Substitutions in a minibinder against a KNR4-like protein

A tyrosine flanked by two aspartates marks one loop of the target, a putative cell wall assembly/cell proliferation coordinating protein (KNR4-like) from Flavobacteriaceae. A 64-residue minibinder was modified against this protein, with each step compared against the baseline, the best design up to that point. All structures were modelled, and every effect on binding came from calculation rather than experiment.

Target sequence: MNLDEIITHWKKSGIKLNDASSVNEILELEEILKFKFPSSFKYLYSRINGFKDYDSNEHMFTIYPLERIKIEYFDNQNINFIPFCDYLVNSHQIGFSKLDSKIYINYITEKNFNDIVANTFEESLIEIINNSDKIY

Starting binder sequence: MDDDLTEEELEELFLEFLAEPARGLARRFGFASPEEAARYLYERAGPLYFPAWKRRFRAARRRR

Predicted starting complex, target first:
Amino acid sequence: MNLDEIITHWKKSGIKLNDASSVNEILELEEILKFKFPSSFKYLYSRINGFKDYDSNEHMFTIYPLERIKIEYFDNQNINFIPFCDYLVNSHQIGFSKLDSKIYINYITEKNFNDIVANTFEESLIEIINNSDKIY
Amino acid sequence: MDDDLTEEELEELFLEFLAEPARGLARRFGFASPEEAARYLYERAGPLYFPAWKRRFRAARRRR
């Protein structure tokens, strides 16, 4: 399943998606976070800007628009974690580690993260769509 | 199948919905019960997510 198929899947699932981000919005966020997003992330957000109006998939996972990634990043205690998704009303987040660019779970009651979801952004989206045990 | 539920009734159903998956959270982080964990999640950010959940809940009921 590639990124275009992922977007199609969300649309067919009835998930409300925000319109595309601009290249400048993505680059500006990279400067703010001091982090370079992988090309798959930039591809996705250049087509849609996360889920609209706190919408979620059937398992209560929400993909953040860019402005929410920024807000959630600065609300977190650990400056090395860049969240782009949460589960069950933000009970835990899924995001990048700035240290290795891999995708981890960050639980709301912990200050550190150690639970890997995937090695790449695209793989993490597939784990989320498949409701993998790795995202809990 | 009637959509005559009040906002308060829908909130209680949402809290019940949150309690099952919050069971793991309760065990992991020492809440006294899944219900306590669900209420914590609701009070933390639940009202922001509640409108989207209501839309999906009502849609599922109409398809029956």
């Amino acid at each position: 399943m590639n990124l275009d198929e992922i977007i199609t899947h969300w649309k067919k699932s009835g998930i409300k998606l925000n319109d595309a981000s601009s290249v400048n919005e993505i680059l500006e966020l990279e400067e703010i976070l001091k982090f370079k997003f992988p090309s798959s992330f930039k591809y996705l957000y250049s087509r849609i800007n996360g889920f609209k109006d706190y919408d979620s998939n059937e398992h209560m996972f929400t993909i953040y628009p860019l402005e929410r990634i920024k807000i959630e990043y600065f609300d977190n205690q650990n400056i090395n974690f860049i969240p782009f998704c949460d589960y069950l009303v933000n009970s835990h987040q899924i995001g990048f580690s700035k240290l290795d660019s891999k995708i981890y779970i960050n639980y709301i009651t912990e200050k550190n993260f150690n639970d890997i979801v995937a090695n790449t952004f695209e793989e993490s989206l597939i784990e989320i769509i498949n409701n993998s045990d790795k995202i809990y | 199948m009637d959509d005559d539920l009040t906002e308060e009734e829908l909130e209680e159903l949402f809290l019940e919905f949150l309690a099952e998956p919050a069971r793991g959270l309760a065990r992991r982080f020492g809440f006294a019960s899944p219900e306590e964990a669900a209420r914590y999640l609701y009070e933390r950010a639940g009202p922001l997510y509640f409108p989207a959940w209501k839309r999906r809940f009502r849609a599922a009921r109409r398809r029956r």

The starting design could not be placed reliably on the target. Substitutions below always refer to the binder.

Y49L, in the binder's second helix, left predicted affinity essentially unchanged. The leucine lay against target M60 and V89, a reasonable hydrophobic match, but this brought no advantage over the starting design, which remained the baseline.

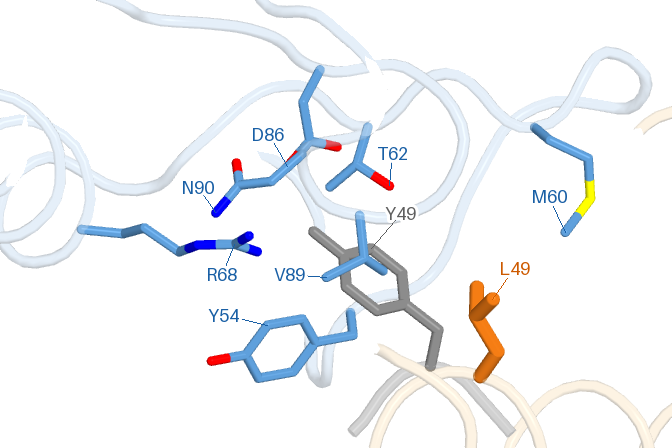
Y49L near target M60 and V89, with the old side chain in gray, the new one in orange and target residues in blue. Dashes in these pictures mark polar contacts in a single prediction; the text follows the consensus of the predictions, so the two can differ.

With Y49W at the same position, computed binding went down. Tryptophan offered a larger aromatic surface, but neither design settled into a dependable pose, so no contact could account for the difference.

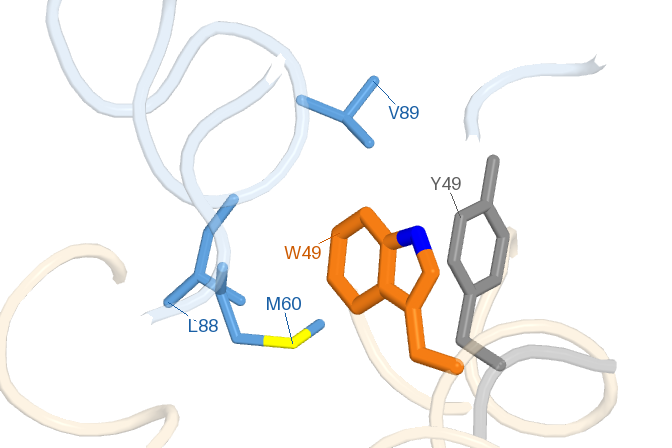
Y49W with target M60, L88 and V89, the old binder superimposed on the new pose.

A45I, one turn earlier in that helix, was expected to give a weaker binder. The branched hydrophobic side chain left the placement uncertain, and the alanine was retained.

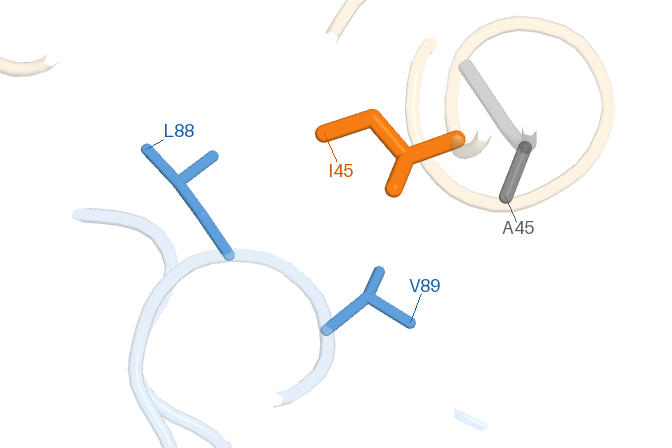
A45I with target L88 and V89, the old binder superimposed on the new pose.

Predicted affinity fell with R44W, also in the second helix. Exchanging a flexible cation for a bulky ring produced no well-defined complex from which to read a cause.

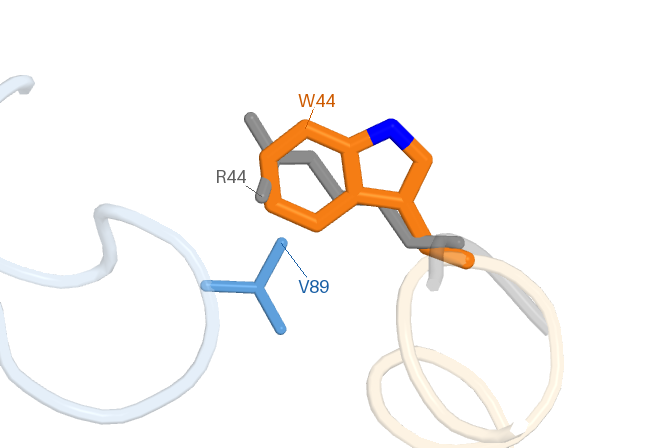
R44W with target V89, the old binder superimposed on the new pose.

Y49F lowered computed binding. It removed only the tyrosine hydroxyl, but with the binder's position unresolved before and after, the loss could not be tied to a particular hydrogen bond.

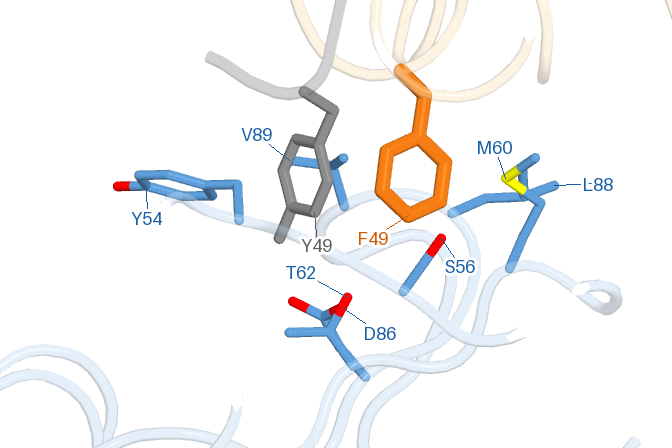
Y49F with target Y54, M60, D86 and V89.

L48K, at the adjacent helical position, was predicted to weaken binding. A charged side chain replaced a hydrophobic one, and the binder still lacked a reliable placement. The starting design stayed as the baseline.

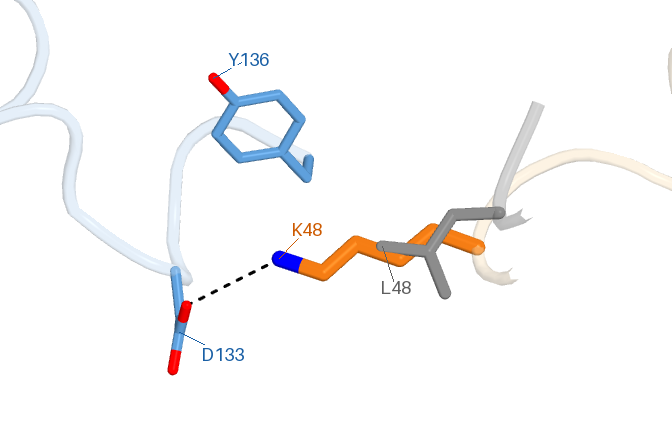
L48K with target D133 and Y136, the old binder superimposed on the new pose.

With A45K, predicted affinity rose. The binder now adopted a defined pose, in which the lysine formed a salt bridge with target E72, a helix residue, and lay against target N90. Because isoleucine had not helped here, the gain probably came from a long, positive side chain reaching the carboxylate rather than from bulk alone. A45K was carried forward.

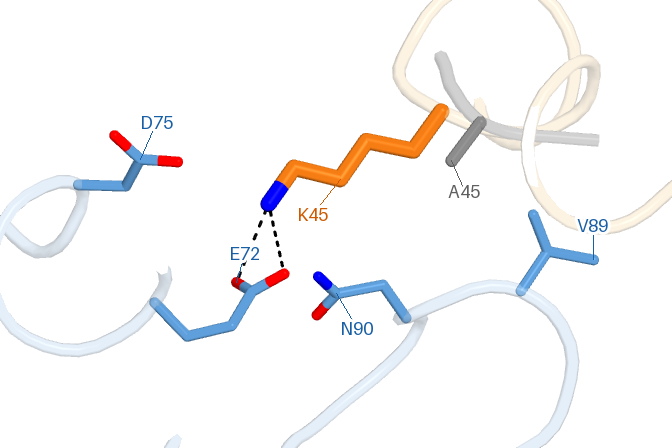
A45K with target E72, D75, V89 and N90.

Y49F, repeated on the new baseline, was expected to yield a weaker binder. The tyrosine had rested against target Y54, D86 and V89 while hydrogen-bonding to target R68 and D86. With phenylalanine the pose became uncertain again, suggesting that the hydroxyl helped to fix the binder's position.

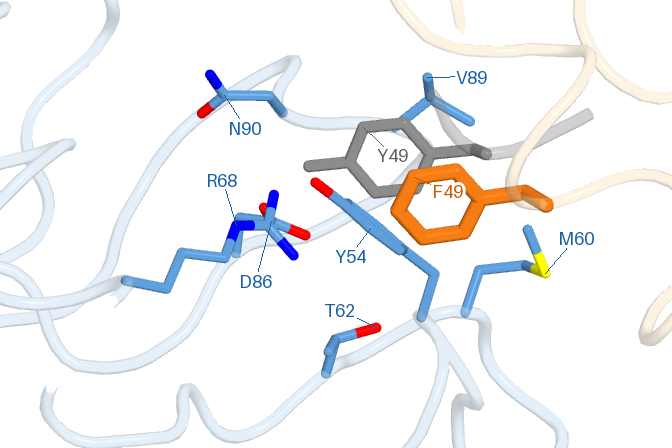
Y49F in the A45K design, with target Y54, R68, D86 and V89.

Computed binding went down sharply with R56I, further along the second helix. The arginine had formed a salt bridge with target D55, and the isoleucine variant had no dependable pose. A short hydrocarbon side chain cannot pair with an aspartate, which may explain the loss.

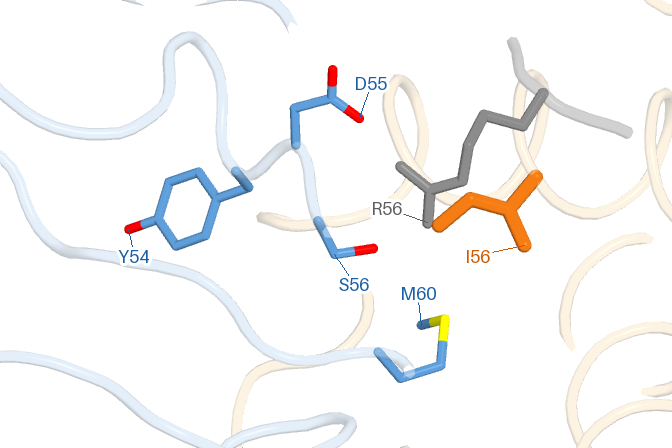
R56I with target Y54, D55 and S56, the variant superimposed on the earlier design's pose.

P21R, in the binder's first helix, raised predicted affinity. Both proline and arginine lay against target L88, so the contacts did not by themselves explain the gain. Arginine's long aliphatic stem may have covered the leucine better, or removing proline may have relaxed the helix. The baseline became A45K/P21R.

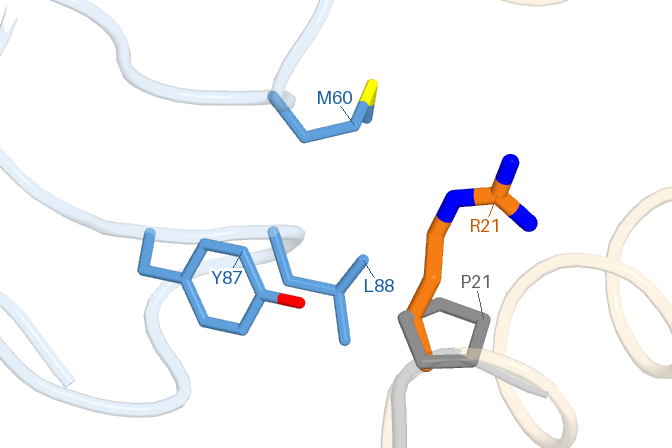
P21R with target M60, Y87 and L88.

K45R made no appreciable difference to computed binding. In this baseline the lysine paired with target E72 and D75 and touched target N90. Arginine kept those interactions but came close to the like-charged target R68. Elsewhere, binder L41 gained contact with target L88, while binder L18 left target V89 and binder R44 lost a hydrogen bond to target N90. Either cation appeared to serve, and lysine was kept.

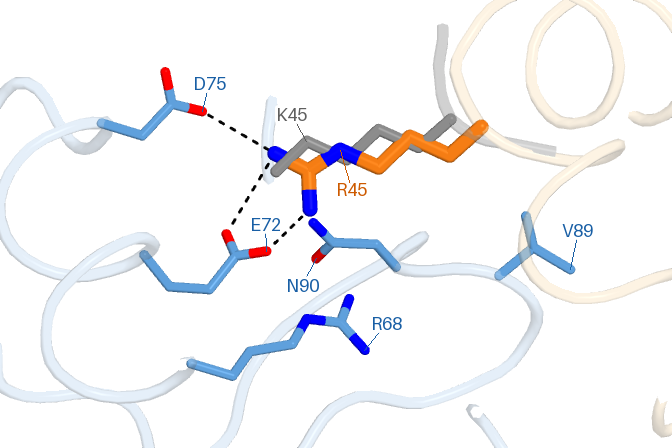
K45R with target R68, E72, D75 and N90.

A52L, in the second helix, was expected to make a much weaker binder. The alanine had only grazed the target loop of D53, Y54 and D55, and with leucine the complex was no longer well defined. The likely reason was too little room for a larger side chain against this loop.

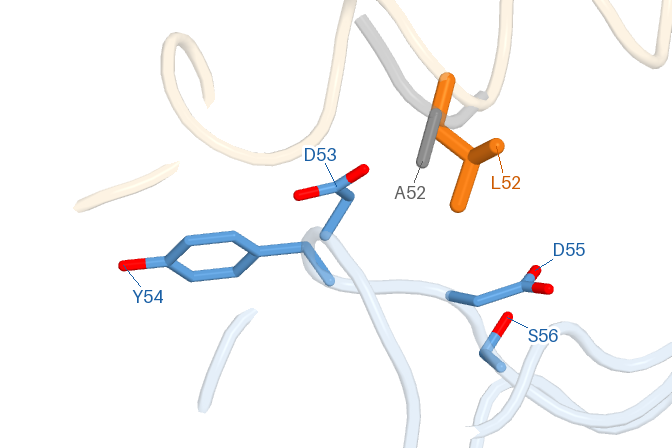
A52L with target D53, Y54, D55 and S56.

Predicted affinity fell with Y40L, in the same helix. The tyrosine had lain against target I108, whereas the shorter leucine made no lasting contact with the target. Binder R44 also lost a hydrogen bond to target N90. New packing of binder L25 on target S91 and binder L41 on target L88 apparently did not compensate.

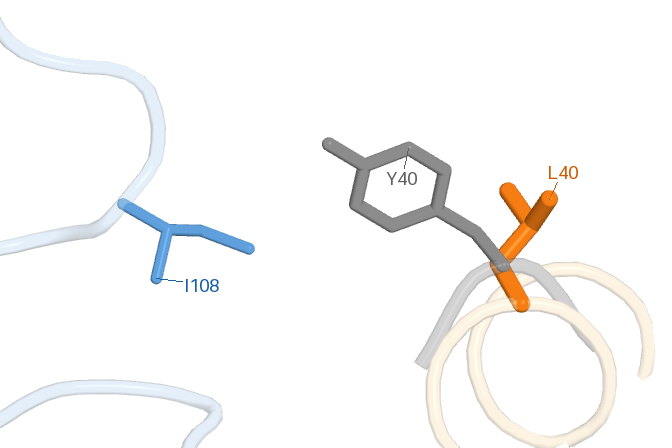
Y40L with target I108.

At the next position, L41I left computed binding about level. Leucine had touched target V89 and S91, and isoleucine met target L88 instead. Binder L18 left target V89, binder R44 lost a hydrogen bond to target N90, and binder K45 gave up target D75 while approaching target R68. This hydrophobic loop seemed to accept either isomer, and the baseline was unchanged.

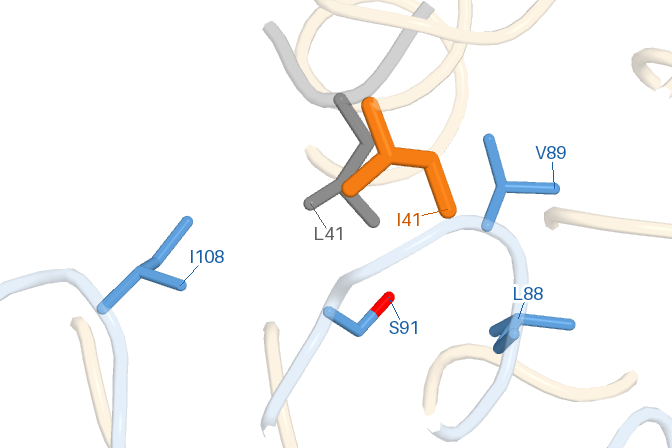
L41I with target L88, V89, S91 and I108.

With L41P, computed binding went down. Proline still touched target V89 but no longer reached target S91, which binder L25 now packed against. Binder R44 lost its hydrogen bonds to target N90, including that to the backbone, and binder K45 neared target R68. Proline is shorter than leucine or isoleucine and lacks a backbone NH, so it may have both reduced packing and disturbed the helix.

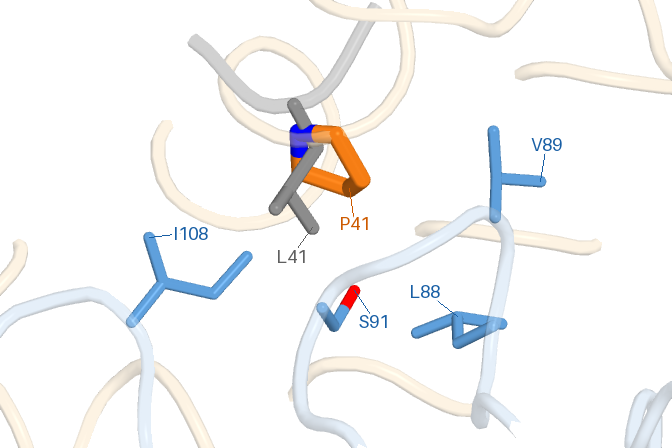
L41P with target L88, V89, S91 and I108.

Y49F, now on the A45K/P21R baseline, lowered predicted affinity. This time the pose held: the ring still lay against target Y54, D86 and V89, but the hydrogen bonds to target R68 and D86 were gone. Binder R44 let go of target N90, binder L18 left target V89, and binder K45 neared target R68. Binder L41 reached target L88, and binder R56 bonded to the backbone of target G14. With the ring's packing preserved, the hydroxyl was the most likely source of the difference.

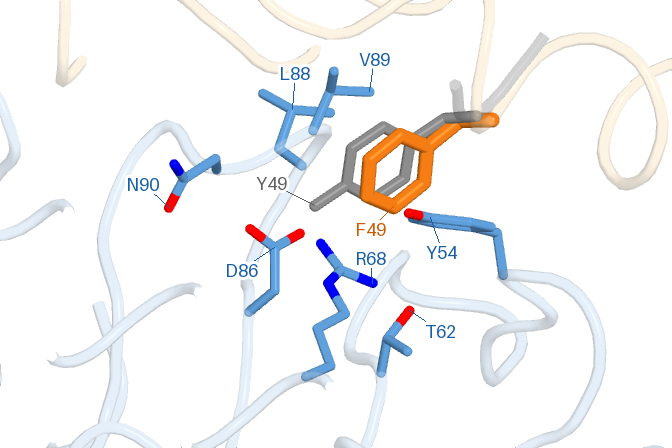
Y49F in the A45K/P21R design, with target Y54, R68, D86 and V89.

R21T was expected to be a weaker binder than the baseline. Threonine touched target L88, as arginine and proline had, so the contacts again gave no clear explanation. Both less favored residues are short and form helices less readily than arginine, leaving reach and helix stability as possible causes.

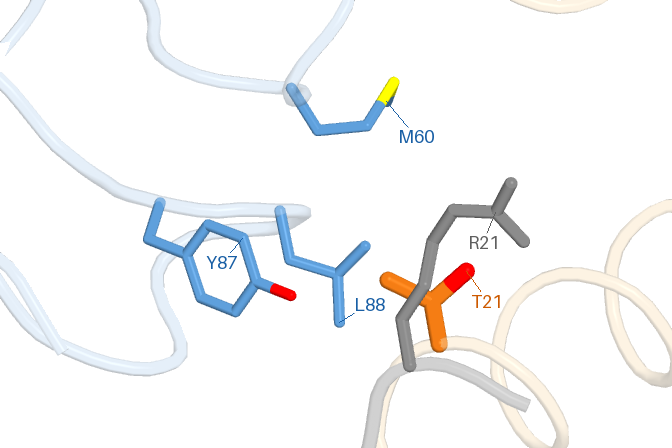
R21T with target M60, Y87 and L88.

Predicted affinity fell steeply with A52G. Glycine lost the alanine's light contact with target D53, Y54 and D55. Binder K45 lost target E72 and N90, and binder R44 lost a hydrogen bond to target N90, while binder Y49 moved against target R68 and N90 and binder P51 against target Y54. Taken with A52L, this suggested that a methyl group fitted the space while supporting the helix, which glycine tends to loosen.

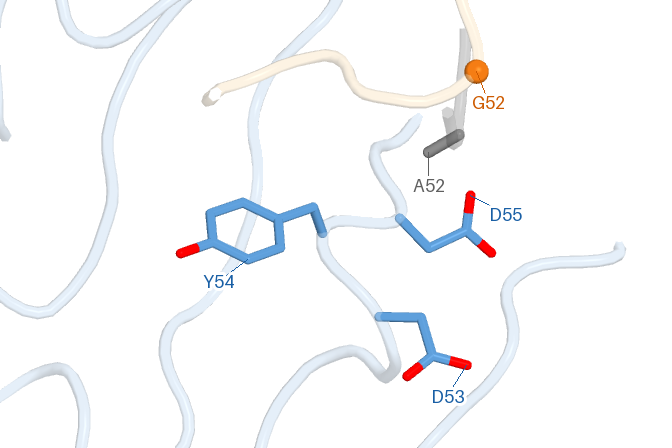
A52G with target D53, Y54 and D55.

With L25P, in the first helix, computed binding went up by a large margin. Leucine had only brushed target S91, whereas proline packed against it. Binder F29 moved from target Y107 to S91, and binder L41 gained target L88. In exchange, binder Y40 left target I108, binder R44 lost a hydrogen bond to target N90, and binder K45 neared target R68. Contact between position 25 and target S91 had also appeared in less favored variants, so it was unlikely to be the whole explanation. Proline may have reshaped the helix to seat it better. L25P was carried forward.

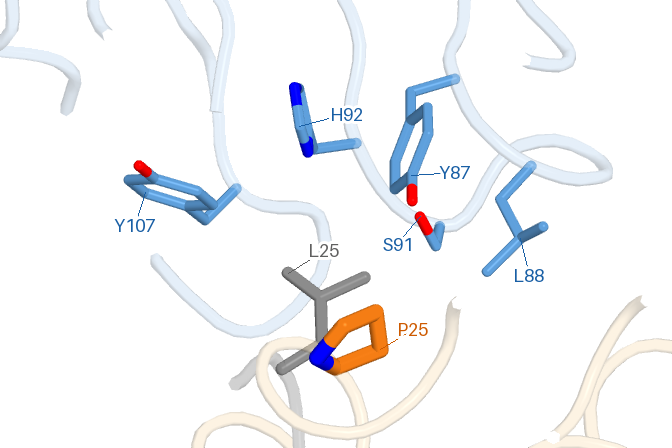
L25P with target Y87, L88, S91 and Y107.

The best design overall was A45K/P21R/L25P. It had a confidently modelled interface and was expected to be a much stronger binder than the starting design.

Final binder sequence: MDDDLTEEELEELFLEFLAERARGPARRFGFASPEEAARYLYERKGPLYFPAWKRRFRAARRRR

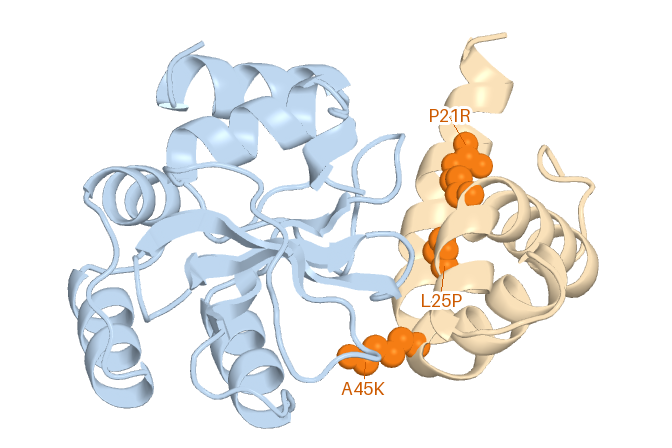
The final complex, with the target in pale blue, the binder in pale orange and the side chains that differ from the start as orange spheres.

The predictions favored a binder that covered the target's hydrophobic residues and met the charged groups beside them. In the first helix of the final model, binder F14 and F17 lay on target M60, binder L18 on target L88 and V89, binder R28 on target Y107, and binder F29 on target S91, I108 and T109. None of these positions was varied. Arginine was preferred at binder position 21, where it packed on target L88 and made a backbone hydrogen bond with target Y87. Proline was preferred at position 25, against target S91.

In the second helix, the predictions favored leucine or isoleucine at binder position 41, near target L88, and lysine or arginine at position 45, which paired with target E72 despite the nearby target R68. Position 49 called for tyrosine, with its ring on target Y54 and V89 and its hydroxyl available to target R68 and D86. Binder L48 also lay on target Y54, and position 52 needed alanine against target D55. Arginine was favored at position 56, although in the final model it bonded to the backbone of target S13, while binder R55 paired with target D55 and bonded to the backbone of target G14.

The clearest predicted penalties came from enlarging or removing the side chain at binder position 52 and from placing isoleucine at 56. The predictions also argued against phenylalanine at 49, proline at 41, threonine at 21 and, on an earlier baseline, leucine at 40. Added hydrophobic bulk alone brought no computed gain against this target.